# A helical minibinder on a methionyl-tRNA formyltransferase-like protein

The surface we are covering belongs to a bacterial methionyl-tRNA formyltransferase-like protein. Helices, loops and a little strand come together here, mixing hydrophobic side chains with charged ones. Our 78-residue binder meets it with two helices. Every structure and outcome you will hear about is computed, not measured.

Here is the target: MDELSRILKVATAGIEWPYFHLNIDGGDPVFRERVYCYELYHQMRNNWPNESEFILNGEIDKSAHPVLRALGADHVKPDLLVHTPGNMAGNYAIIEVKHSTENAGIRKDLNTLDLFVRRVGYRRAIYLIYGQGADANGVEKIMTVAREFHELVPIELWLHHDVGQPASCKISL

And here is the starting binder: NAARLARVRRMIDQVRYVIQQILMAIQAVDQEEEELGAAATGEERRRLAEERRELQEMLAVQSQRLDRLLAMEARLAQ

Computed backbone of the complex, before any changes:
Amino acid sequence: MDELSRILKVATAGIEWPYFHLNIDGGDPVFRERVYCYELYHQMRNNWPNESEFILNGEIDKSAHPVLRALGADHVKPDLLVHTPGNMAGNYAIIEVKHSTENAGIRKDLNTLDLFVRRVGYRRAIYLIYGQGADANGVEKIMTVAREFHELVPIELWLHHDVGQPASCKISL
Amino acid sequence: NAARLARVRRMIDQVRYVIQQILMAIQAVDQEEEELGAAATGEERRRLAEERRELQEMLAVQSQRLDRLLAMEARLAQ
């Protein structure tokens, strides 16, 4: 098992109930995504090797575009990028996290992941679905949208259905 | 020669970095749109749509630049 996959399994298993809300347990689904993502980031950092050539981050260079400055850091879930800062050859993985989404949202996510691989040079694209949508029906919906692409890059579909259990890679799209 | 190829490769890296930042900004706009959902005002919807449009245009420009640089890299590497 490669190191990132091991870290991801341990980190997801460590996400406790307050950060892993189900739809029926309350809260705005989008709000719950940010809470889950911040905790996932925290758990991954706690399990990150001290002497890794890669770091986990998602800082946006706000000086690159005025629109980026206008969005504000507090309104955005952290992007989960595994890379070597300042070295584009070190672009290892992009991780996109979703609780649930409609076909249009899935299409936007897959398109963005594809561009991270094709245009930016990331070696792995991970689409992590958590909660009740991380079931057979959710997988089939995502696969259906994936088939709309002429030539989609390999994207790992990871499912995290249950609090206290590790996420697992179900299929590569 | 090797010096020209190395320069082109550095330019490719710079463009890829800019594309990464644009993609992250697009993700941020999409996230804000999801957070607002059905409760978004007409003004909020227009603002986010315009921001997304601007980012998509920037992406297209940088993608074309990347394509030209990759073609140049391929010719120099022959």
């Amino acid at each position: 098992m490669d190191e990132l996959s091991r870290i991801l399994k341990v980190a997801t298993a460590g996400i406790e109930w307050p950060y892993f809300h189900l739809n029926i347990d309350g809260g705005d689904p989008v709000f719950r995504e940010r809470v889950y993502c911040y905790e996932l980031y925290h758990q991954m950092r706690n399990n990150w090797p001290n002497e890794s050539e890669f770091i986990l981050n998602g800082e946006i260079d706000k000086s690159a575009h005025p629109v980026l400055r206008a969005l504000g850091a507090d309104h955005v879930k952290p992007d989960l990028l595994v890379h070597t800062p300042g070295n584009m050859a070190g672009n290892y993985a992009i991780i996109e996290v979703k609780h649930s989404t409609e076909n249009a949202g899935i299409r936007k996510d897959l398109n963005t992941l594809d561009l991270f691989v094709r245009r930016v040079g990331y070696r792995r694209a991970i689409y992590l679905i958590y909660g009740q949508g991380a079931d057979a029906n959710g997988v089939e919906k995502i696969m259906t949208v994936a088939r709309e692409f002429h030539e989609l890059v390999p994207i790992e579909l990871w499912l995290h259905h249950d609090v206290g259990q590790p996420a697992s890679c179900k299929i590569s799209l | 020669n090797a010096a020209r190829l190395a320069r082109v490769r550095r330019m490719i890296d710079q463009v890829r970095y800019v594309i990464q930042q644009i993609l992250m900004a697009i993700q941020a706009v999409d996230q804000e749109e999801e957070e607002l959902g059905a409760a978004a005002t007409g003004e909020e919807r227009r603002r986010l749509a315009e921001e997304r449009r601007e980012l998509q245009e920037m992406l297209a420009v940088q993608s074309q630049r990347l394509d030209r640089l990759l073609a140049m890299e391929a010719r120099l590497a022959q």

The binder's first helix runs from target M88 and V120, past L115 and F116, toward L71 and V76. Its second helix lends support at target R119 and H65. Each candidate makes two substitutions in the parent, our best binder so far.

## E to I at position 32, E to L at position 54

Predicted binding is stronger. On helix 1, E32 only grazes target H75, whereas isoleucine rests against target L71 and V76, a plausible hydrophobic match. On helix 2, L54 has no lasting contact. The pose also shifts, so neither substitution gets sole credit. This becomes the parent.

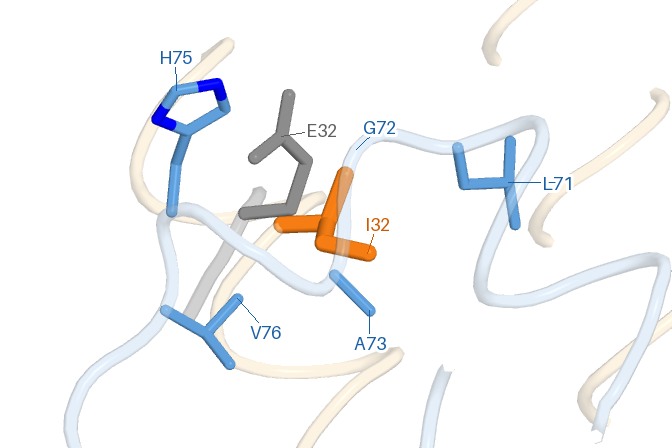
E to I at position 32 near target L71 and V76, with the old side chain gray, the new one orange and target residues blue. Dashes in these pictures mark polar contacts in a single prediction; the discussion ignores those that don't recur across predictions.

## E to S at position 33, E to Y at position 35

The calculation disfavors this pair on helix 1. Tyrosine leans on target H75, which E35 hardly reaches, but serine gives up the salt bridge to target K108. Binder D30 picks up that lysine, apparently without making up the difference.

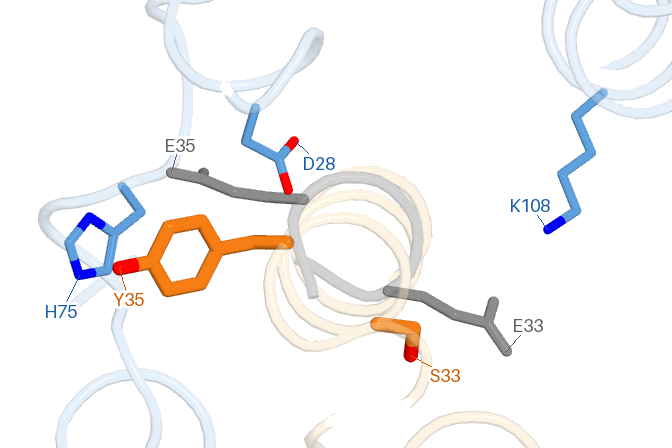
E to S at position 33 and E to Y at position 35, with target H75 and K108.

## L to M at position 23, I to V at position 32

This candidate underperforms in silico. Methionine keeps leucine's contacts with target L115 and F116 and adds T112, while the shorter valine holds target L71 but loses V76. Salt bridges from binder E33 and E34 also disappear, so the cost may be spread out.

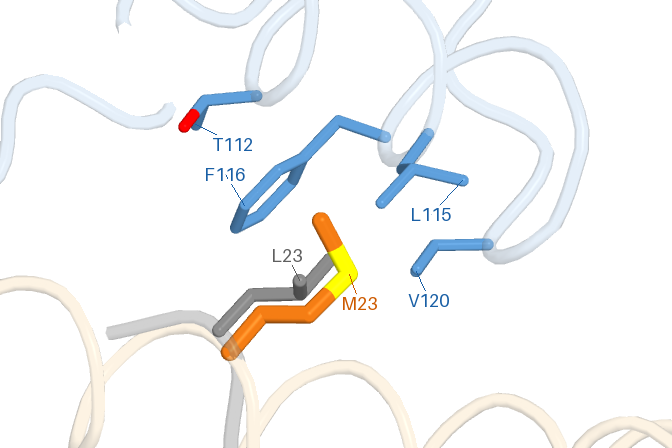
L to M at position 23, with target T112, L115 and F116.

## E to D at position 33, L to P at position 66

Predicted binding is sharply reduced, and no reliable pose emerges. In the parent, E33 pairs with target K108, and L66 on helix 2 lies against target R119. Aspartate has less reach and proline disrupts helices, so either could contribute.

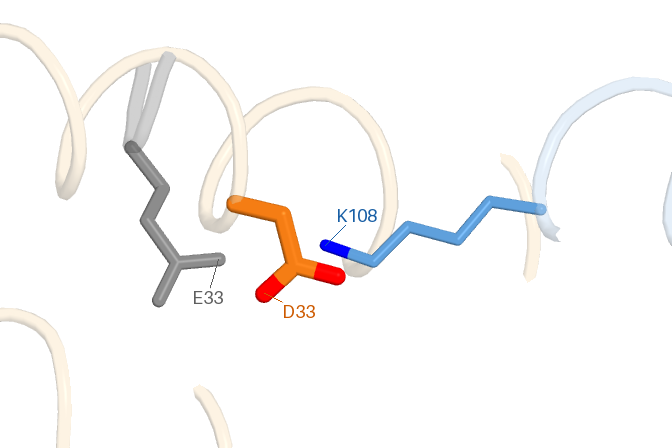
E to D at position 33, overlaid on the parent's pose beside target K108.

## D to F at position 13, L to K at position 66

The calculation strongly disfavors this candidate and cannot place it with confidence. Phenylalanine adds bulk where D13 touches target M88. Lysine puts a positive charge where leucine meets target R119, so repulsion is one possible explanation.

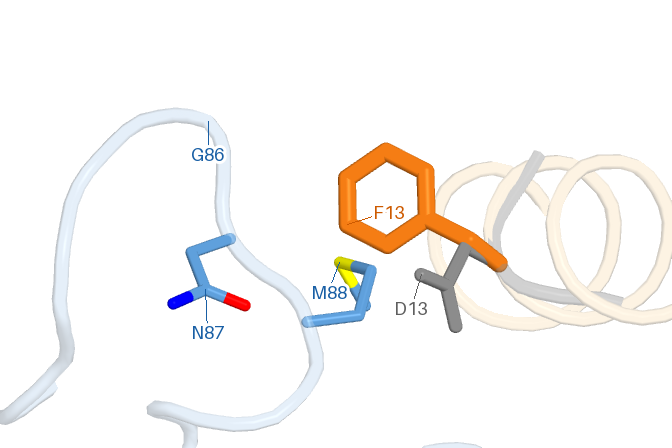
D to F at position 13, overlaid on the parent's pose near target M88.

## Q to N at position 27, A to E at position 28

Predicted binding is essentially unchanged. Asparagine keeps the hydrogen bond to target E96 and adds one to T112. Where alanine touches target K62 and L68, glutamate forms a salt bridge with K62 and a hydrogen bond to the H65 backbone. Binder I32 loses target L71 and V76, however, perhaps cancelling those gains. We keep the parent.

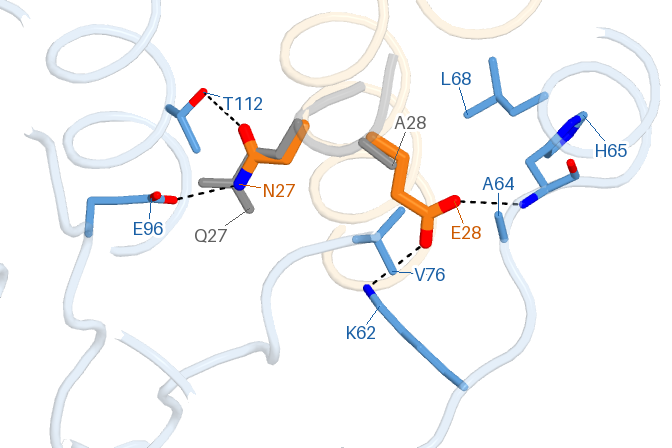
Q to N at position 27 and A to E at position 28, with target K62, H65, E96 and T112.

## R to M at position 16, A to D at position 28

Here predicted binding is much weaker, with no trustworthy pose. Binder R16 lies on target V120 and hydrogen-bonds to the R119 backbone, a bond methionine's side chain cannot donate. Aspartate also brings a short, charged group near target L68, so the cause stays open.

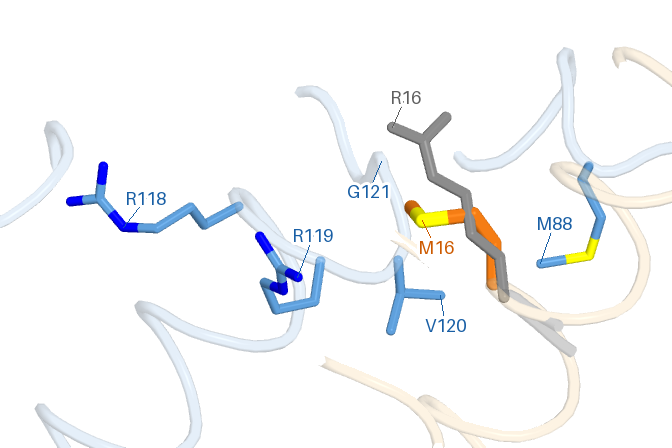
R to M at position 16, overlaid on the parent's pose near target R119 and V120.

## L to V at position 23, Q to V at position 31

This candidate underperforms badly in silico. V23 still reaches target L115 and F116. V31 keeps target V76 but loses glutamine's hold on K77, including a backbone hydrogen bond. That loss may matter, as may valine's poor fit to helices.

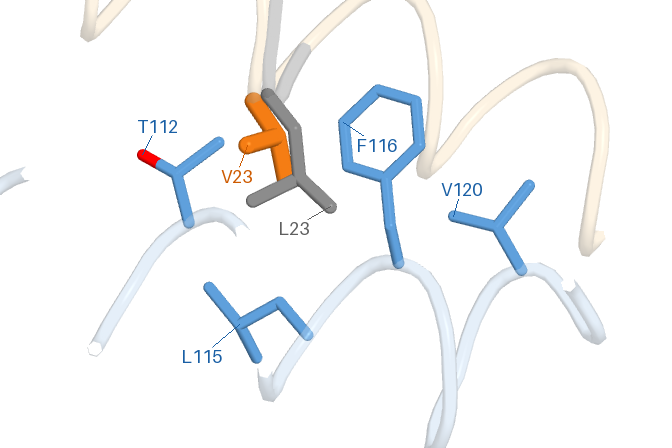
L to V at position 23, with target T112, L115 and F116.

## Q to F at position 20, E to R at position 51

Predicted binding is reduced. Phenylalanine finds hydrophobic company in target L81, F116 and V120, but gives up glutamine's hydrogen bond to Y122. On helix 2, arginine loses E51's contacts with target H65 and V67. Binder R16's backbone bond goes too, so added packing may not repay the lost polar contacts.

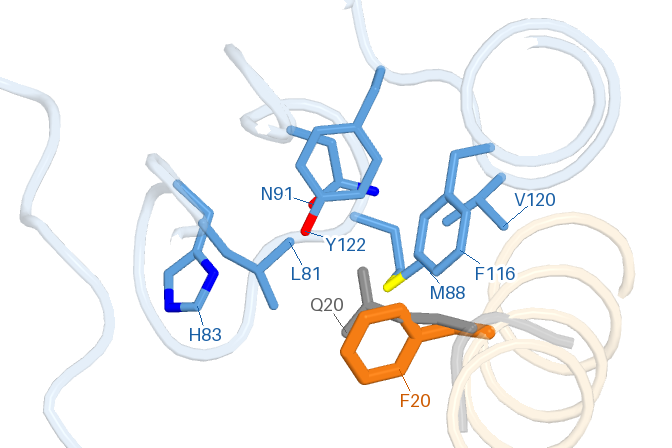
Q to F at position 20, with target L81, F116, V120 and Y122.

## A to I at position 28, E to Q at position 51

This candidate outperforms the parent in silico. Isoleucine keeps alanine's contacts with target K62 and L68 and extends to H65, V67 and V76, suggesting that alanine leaves space unfilled. Glutamine trades target H65 and V67 for L71. We cannot separate their contributions, and both carry forward into the new parent.

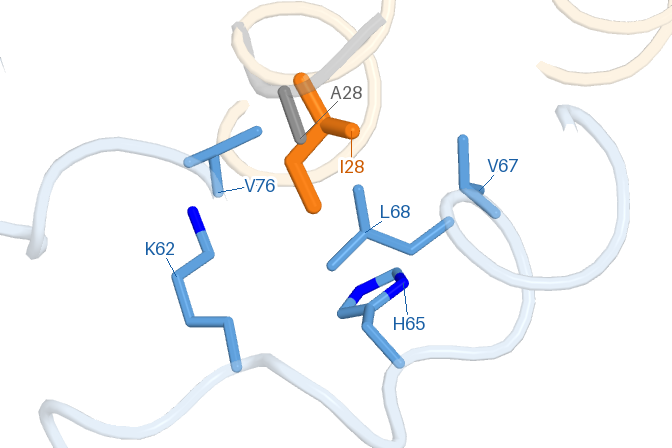
A to I at position 28, with target K62, H65, V67, L68 and V76.

## R to F at position 16, Y to W at position 17

Predicted binding falls steeply, and the pose is uncertain. Phenylalanine cannot make arginine's hydrogen bond to the target R119 backbone, and tryptophan may crowd target M88, where Y17 rests.

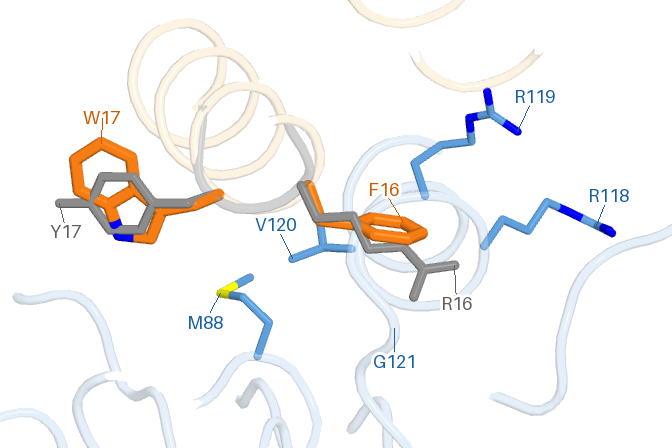
R to F at position 16 and Y to W at position 17, overlaid on the parent's pose near target M88 and R119.

## R to W at position 52, L to F at position 55

These helix 2 substitutions are disfavored by the calculation. Tryptophan removes a positive charge near target K108 but finds no stable partner. Where leucine brushes target V67, phenylalanine presses on H65 and L68. Binder I28 loses target H65 and V67, so the ring may compete for its space.

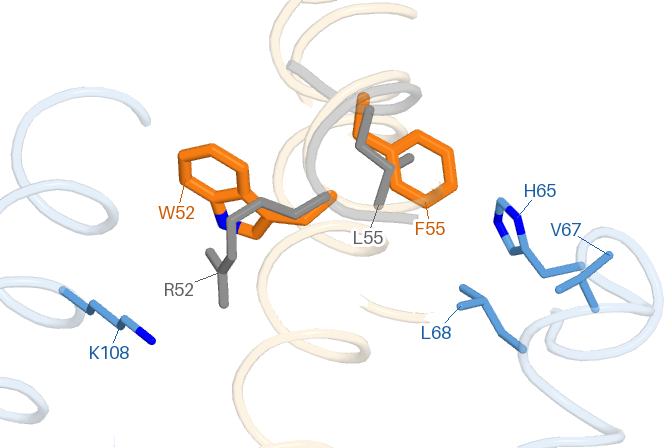
R to W at position 52 and L to F at position 55, with target H65, L68 and K108.

## E to Q at position 35, D to Y at position 67

Predicted binding is far weaker. Unlike the largely free E35, glutamine touches target V30 and hydrogen-bonds to the H75 backbone. Tyrosine reduces the salt bridge with target R119 to a hydrogen bond, and binder R16 loses that residue's backbone. I suspect the loosened grip on R119, although binder I28 also sheds contacts.

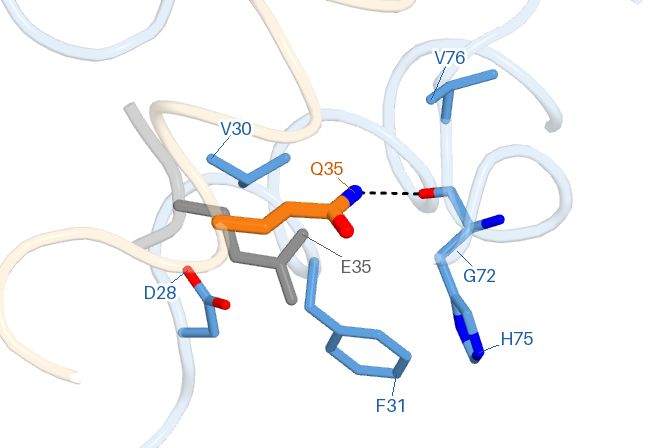
E to Q at position 35, with target V30 and H75.

## Q to M at position 31, E to R at position 35

The calculation comes down heavily against this candidate. Methionine keeps target V76 but loses K77 and its backbone hydrogen bond, as valine does. Arginine at the previously free position 35 sits near target R34, where repulsion is likely.

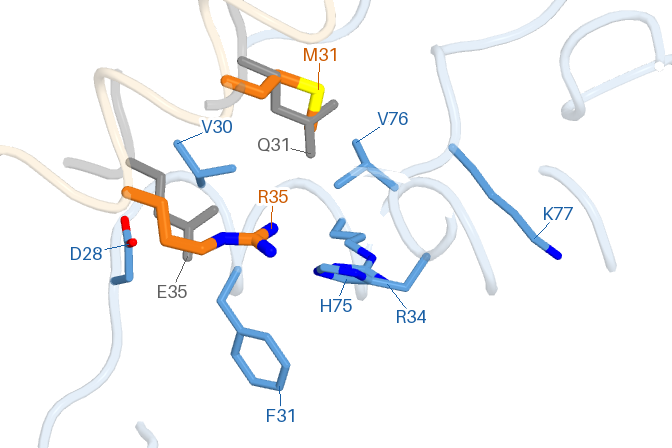
Q to M at position 31 and E to R at position 35, with target R34, V76 and K77.

## R to M at position 16, E to D at position 35

Predicted binding is greatly reduced, without a dependable pose. E35 has no regular partner to lose, while methionine again removes the group that bonds to the target R119 backbone. Suspicion falls on position 16, though it never changes alone.

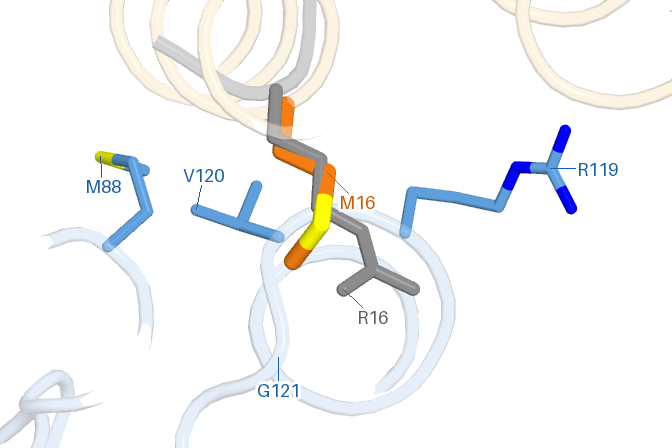
R to M at position 16, overlaid on the parent's pose near target R119 and V120.

## What the target asks of a binder

Our best design combines E to I at position 32, E to L at position 54, A to I at position 28 and E to Q at position 51. Its interface is confidently modelled, and its predicted binding is stronger than the starting binder's.

Here is its sequence: NAARLARVRRMIDQVRYVIQQILMAIQIVDQIEEELGAAATGEERRRLAEQRRLLQEMLAVQSQRLDRLLAMEARLAQ

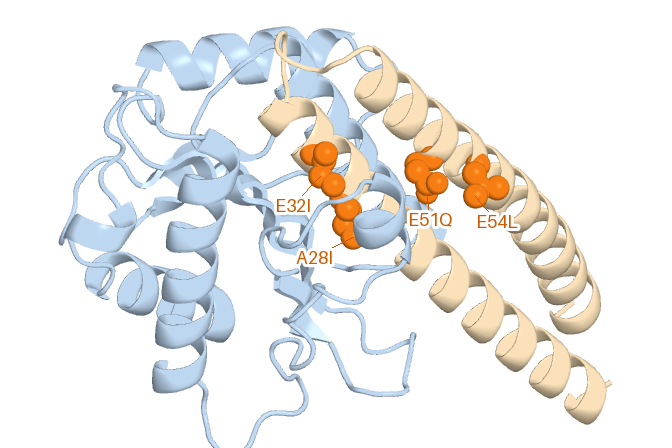
The final complex, with the target pale blue, the binder pale orange and substituted side chains as orange spheres.

Because substitutions come in pairs, our lessons are inferences. The predictions favor branched hydrophobic side chains on helix 1: isoleucines at positions 28 and 32 against the target's L68 and L71 patch, and leucine at 23 against L115 and F116.

Around these, they favor well-placed polar groups. Binder R16 and Q31 bond to the target backbone, Q20 to target Y122, and an amide at position 27 to target E96. Binder E33 pairs with target K108, while L66 and D67 hold target R119.

They argue against trading those polar anchors for hydrophobic bulk, putting proline in a helix, crowding binder I28, or adding positive charge beside target R34 or R119.